The target is an RGS domain-containing protein from Aphidomorpha.

Target sequence: MSSCVPCGDPCSSVSKDDLDRWTNSLKHVLANQTATKMFEVYLQACKLDSAEILELWKMCDGLLRYVHHKKIENETSRIKNDYIAIVECAGEVEGLTEHQLRRLEETKTSGPKKILARVEKLRQTAYELMQHDYGLFRKKLLKDHKIAKK

Starting minibinder: MSEEEDELIEQMLRAFKAGEDEEVIELIREFVRIASSRKSVAIILAMIRVRMEARLREEAGGDEEAEDEDEERLDRIIQRARELVEAELERRR

Predicted complex (target, then binder):
């Protein structure tokens, strides 16, 4: 969802209930695929660092959701392969310390339970790193809502 | 992610729902060709898998058996696409 052209074009189809949820917290945005896509488009259009951090978050969340349905022991190869991609992606984002990156690297040779615990922490870290840019997105949603209410 | 990459994901989803596994594989290969200058193949394939799984899970509406079948089928498609991509890269060395 982008801003509409100013010449009378409707700017938003976001319902009031959706707007209330998505401006309440980043957690509500990330729980909804439409809202997440809107956030992603905003981050890319504004060239904000959180665009890459959001991709990292999605990779972490995707692996964790997949494994939730499966037995960890049966998924060891997938867990290790996805973790390699996650660590590579983590090395490309802004906001992670060298210490954090080294701990991620050291965990590559660990068992699947330790890998998944590290991924859970990384997902939370990515979430926290995006909070400032979410604040900007939240302000834009509220601004667009005020215009649409006219 | 570029508008072209977004469109490829939509095409993959349509082909997947149509039962056209070979078309999904070819679309993944095209996505890799476009994106590989910016991201490793490992990252690209993980991105595709996560995005496809999220979309398919939403459409399954909580039907866990359908989700499991979709995930298994997508895994086979991704693995086949990986094999083809890696074989092509080896030939270019």
């Amino acid at each position: 969802m982008s801003s509409c052209v100013p010449c009378g074009d409707p700017c938003s189809s976001v319902s009031k209930d959706d707007l209330d949820r998505w401006t309440n917290s980043l957690k509500h945005v990330l729980a909804n695929q439409t809202a997440t896509k809107m956030f992603e488009v905003y981050l890319q259009a504004c060239k904000l660092d959180s665009a890459e951090i959001l991709e990292l978050w999605k990779m972490c969340d995707g692996l964790l959701r997949y494994v939730h349905h499966k037995k960890i022991e049966n998924e060891t190869s997938r867990i290790k392969n996805d973790y390699i991609a996650i660590v590579e992606c983590a090395g490309e984002v802004e906001g992670l310390t060298e210490h954090q990156l080294r701990r991620l690297e050291e965990t590559k040779t660990s068992g699947p339970k330790k890998i998944l615990a590290r991924v859970e922490k990384l997902r939370q870290t990515a979430y926290e790193l995006m909070q400032h840019d979410y604040g900007l997105f939240r302000k834009k949603l509220l601004k667009d809502h005020k215009i649409a209410k006219k | 992610m570029s508008e072209e990459e977004d469109e490829l994901i939509e095409q993959m989803l349509r082909a997947f729902k149509a039962g056209e596994d070979e078309e999904v594989i070819e679309l993944i290969r095209e996505f890799v060709r476009i994106a590989s200058s910016r991201k490793s193949v490992a990252i690209i394939l993980a991105m595709i898998r996560v995005r496809m799984e999220a979309r398919l899970r939403e459409e399954a509406g909580g039907d866990e058996e359908a989700e499991d079948e979709d995930e298994e089928r997508l895994d086979r498609i991704i693995q086949r696409a990986r094999e083809l991509v890696e074989a092509e890269l080896e030939r270019r060395r």

All structures and effects described here come from a model's prediction of the interface, and none has been measured.

The first variant swaps I43->V in the binder's third helix, for a large predicted gain. The isoleucine rests against the target's A85 and E88, and the valine keeps both partners. One carbon fewer may fit this patch more comfortably, though the contacts alone do not explain the size of the effect. V43 is carried forward.

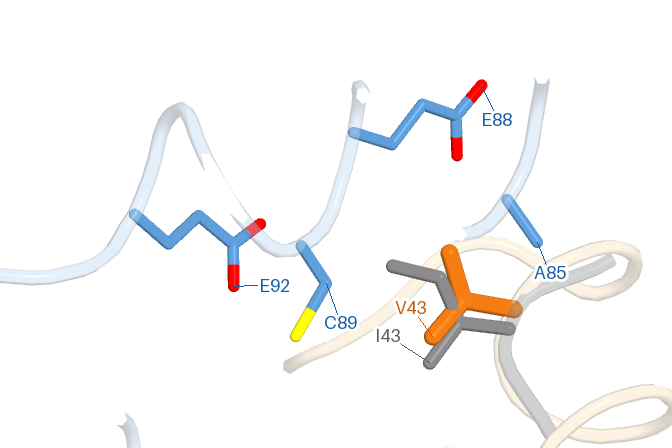
I43->V beside target A85, E88, C89 and E92, with the old side chain in gray, the new one in orange and target residues in blue. Only one of the repeated predictions is pictured each time, with dashes for its possible hydrogen bonds; the text counts only contacts that most of the models share.

With R49->D, also in the third helix, the binder is far less likely to bind, by the model. R49 lies against the target's R78, so replacing one of two neighboring positive charges with an acid looks attractive on paper. Yet the model cannot place the aspartate variant reliably. Arginines can stack through their flat guanidinium groups, and such packing may be worth more here than the repulsion costs.

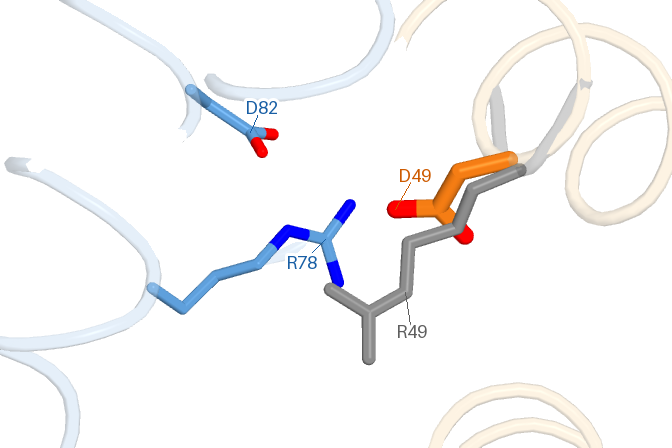
R49->D near target R78 and D82, with the variant overlaid on the earlier design's pose.

In the fourth helix, E71->W is predicted to bind more weakly than the best design so far. The glutamate both leans on the target's Y66 and forms a salt bridge with its K70. Tryptophan stays against Y66 and reaches the target's H69, but has no charge to offer K70. The added aromatic contact apparently does not make up for the ion pair.

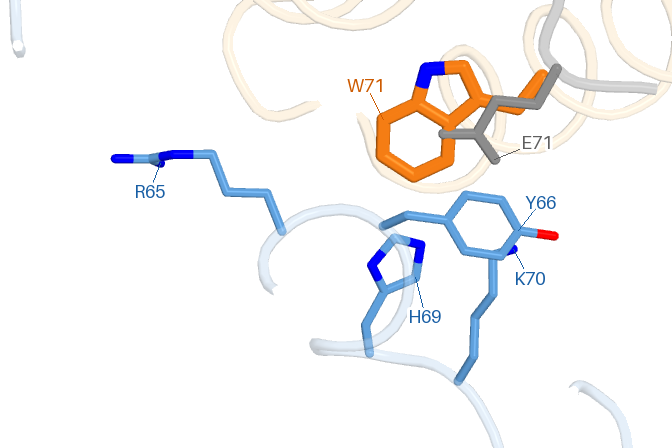
E71->W with target R65, Y66, H69 and K70.

A54->E, in the third helix, brings a large predicted loss. The backbone of A54 is hydrogen-bonded to the target's Q33, whereas the glutamate only presses against that residue. The binder's E58 picks up a hydrogen bond to Q33, and its V50 loses contact with the target's M59. A small side chain may be what lets this stretch of helix sit close to the target.

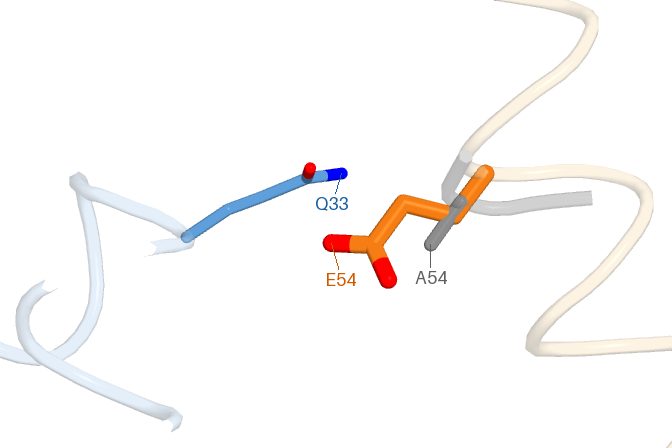
A54->E next to target Q33.

Back at binder position 49, the R49->E variant is predicted to bind far more weakly. Glutamate reaches farther than aspartate and could in principle pair with the target's R78, but again no dependable binding pose emerges. Both acids give up the arginine's contact with R78, and both may also be repelled by the target's nearby D82.

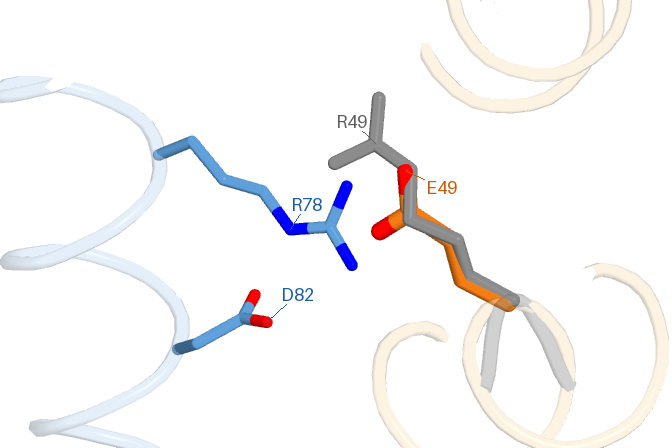
R49->E near target R78 and D82, with the variant overlaid on the earlier design's pose.

The swap R55->E in the binder's third helix makes binding less likely, by the model. Arginine and glutamate alike only graze the target's Q33, so direct contacts do not account for the result. The charge reversal might act at longer range or within the binder itself.

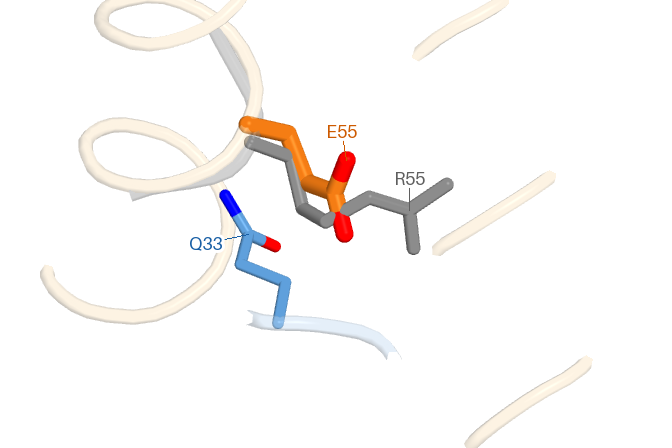
Binder R55->E near target Q33.

E71->G gives a predicted loss against the best design so far. Glycine keeps no stable contact with the target, giving up both the packing on Y66 and the salt bridge to K70, and it also tends to loosen helices. Tryptophan and glycine both lack the salt bridge, which suggests that the negative charge matters at this position.

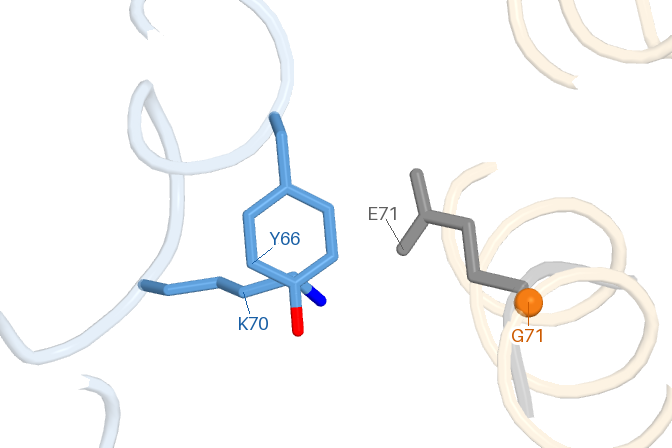
E71->G with target Y66 and K70.

For R57->E, in the third helix, the predicted loss is large. R57 lies along the target's R65, another close pairing of like charges, and with glutamate in its place the model finds no convincing way to seat the binder. As at position 49, the arginine's packing may count for more than a complementary charge.

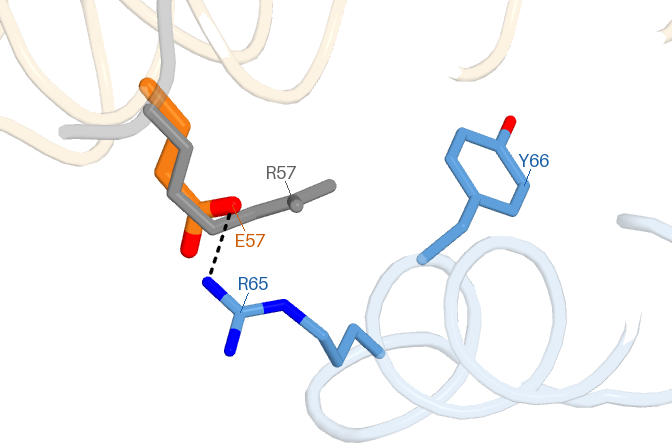
R57->E with target R65 and Y66.

Swapping S40->H, in the loop before the third helix, leaves the binder much less likely to bind, by the model. The serine hydrogen-bonds to the target's E88, while the histidine variant has no pose the model can trust. A bulky ring may be unable to reproduce the short reach of the hydroxyl, or may disturb the entry into the helix, a place that often suits serine.

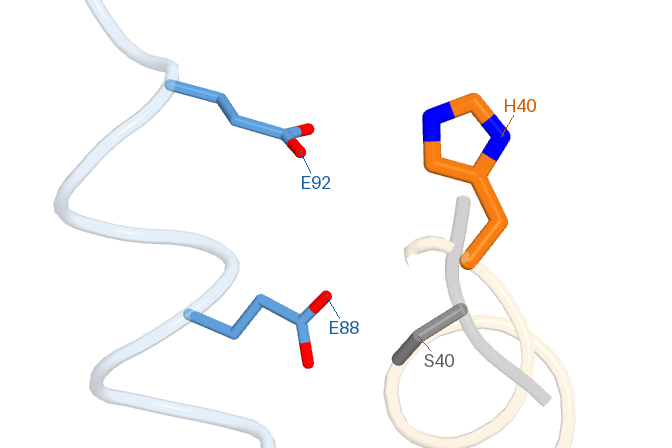
S40->H with target E88 and E92.

E64->R, in the fourth helix, leaves predicted binding about the same. Either side chain rests on the target's H69, so this contact seems to need a long side chain more than a particular charge. The design keeps E64.

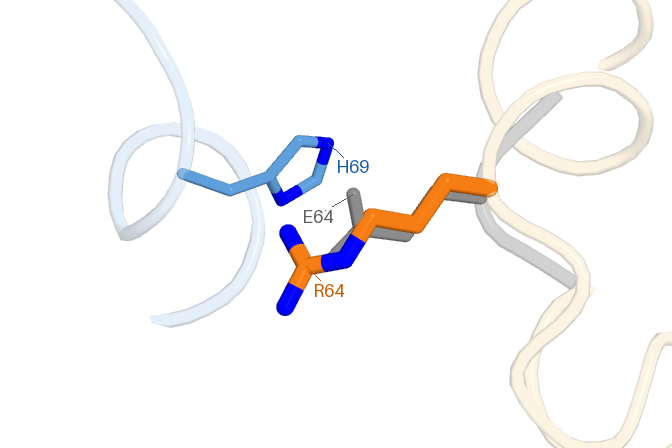
E64->R beside target H69.

A little farther along that helix, the E67->Y variant is predicted to bind more weakly. The glutamate only brushes the target's H69, and the tyrosine finds no lasting partner. Next door, the binder's D68 loses both its hydrogen bond to H69 and its salt bridge to the target's K70. The cost therefore looks indirect, arising from a disturbed neighbor.

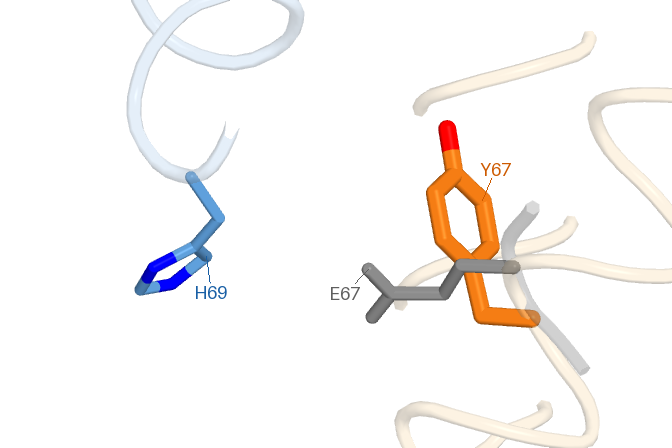
E67->Y near target H69.

With A42->H, near the start of the third helix, the binder is more likely to bind, by the model. Alanine hardly reaches the target's A85. Histidine lies against the target's N81, I84 and A85 and hydrogen-bonds to the backbone of N81, so its polar ring appears to fill unused space while finding a bonding partner. The binder's V50 loses contact with the target's G62, evidently at an acceptable cost. H42 joins V43 in the best design so far.

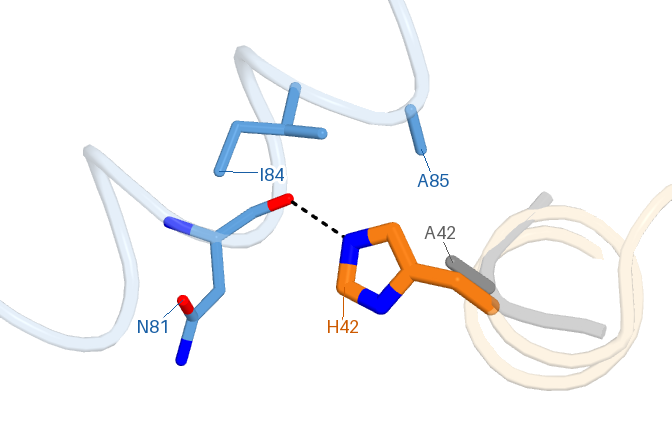
A42->H with target N81, I84 and A85.

On that background, R49->A produces a large predicted loss. Alanine removes the like-charge pairing but scarcely touches the target's R78. Elsewhere, the binder's V50 regains target G62, binder D75 gains a hydrogen bond to target Y66 and a salt bridge to R78, and binder E64 slips off target H69. Since a neutral residue also fares badly, an unwelcome negative charge cannot be the whole explanation at position 49. The common thread seems to be removal of the arginine that packs against R78.

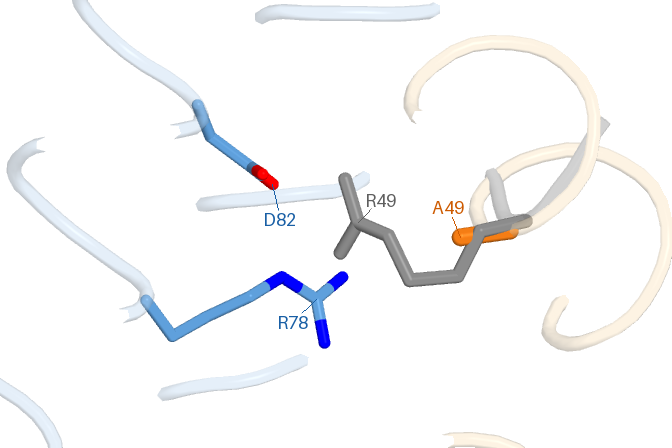
R49->A with target R78 and D82.

The R51->Y variant, in the middle of the third helix, is predicted to bind much more weakly. R51 forms salt bridges with the target's E40 and E55, despite sitting near its K58. Tyrosine packs against K58 and makes neither bridge. The binder's K39 gains a salt bridge to target E55, while its R57 comes away from target R65. Losing a single side chain that pairs with two acids is the likeliest cause.

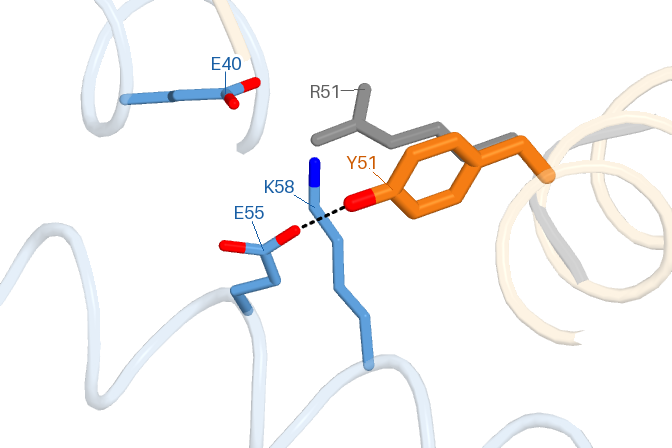
R51->Y with target E40, E55 and K58.

One helical turn earlier, M47->K makes binding far less likely, by the model. Methionine lies against the target's E55 and M59, and lysine keeps the M59 contact while forming a salt bridge with E55. That looks favorable as a set of contacts, so the explanation is uncertain. Partly burying a charge beside M59 may cost more than the new bridge returns.

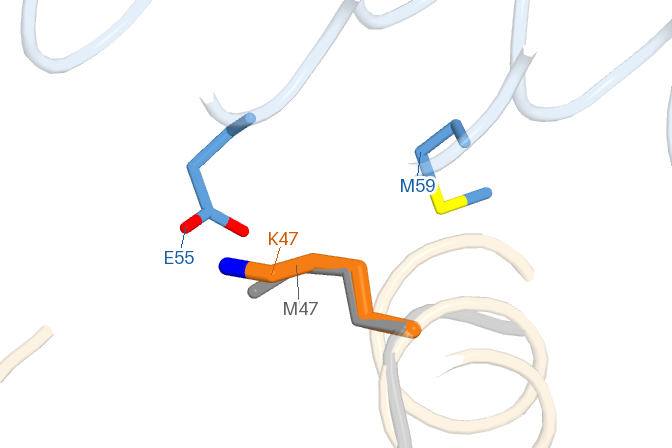
M47->K with target E55 and M59.

The best design overall combines I43->V and A42->H. It has a confidently modelled interface and is predicted to bind far more tightly than the starting design.

Final minibinder: MSEEEDELIEQMLRAFKAGEDEEVIELIREFVRIASSRKSVHVILAMIRVRMEARLREEAGGDEEAEDEDEERLDRIIQRARELVEAELERRR

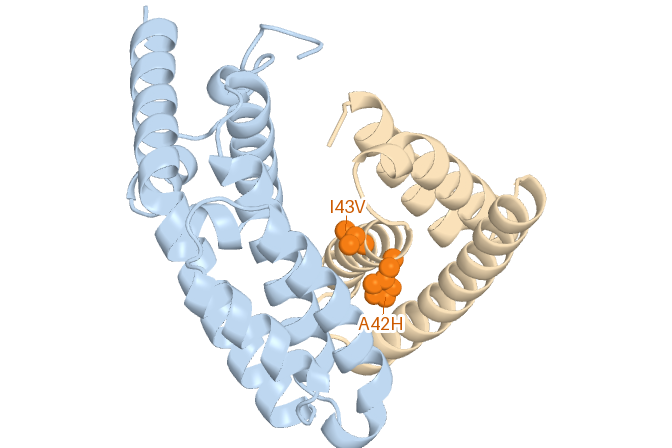
The whole final complex, with the target in pale blue, the binder in pale orange and the side chains that differ from the start as orange spheres.

Against this target, the predictions favor an interface carried by the binder's third helix and the loop leading into it. Both gains lie along the target's N81 to E88 stretch, where histidine at binder position 42 supplies packing and a hydrogen bond, and a compact valine at 43 is preferred to isoleucine. The model also favors serine at 40 for target E88, an uncharged methionine at 47 against target M59, arginine at 51 between target E40 and E55, and a small alanine at 54 beside target Q33. Binder arginines 49 and 57 are best kept against target R78 and R65, despite the like charges. On the fourth helix, the acids D68 and E71 pair with target K70, while position 64 accepts either glutamate or arginine.

The predictions argue against reversing the charge at binder positions 49, 55 or 57, trimming R49, or adding bulk at 40 or 54. They also disfavor a lysine at 47 and aromatic rings in place of the charged residues at 51, 67 and 71. Throughout, the packing a side chain already provides deserves as much weight as the charge it faces.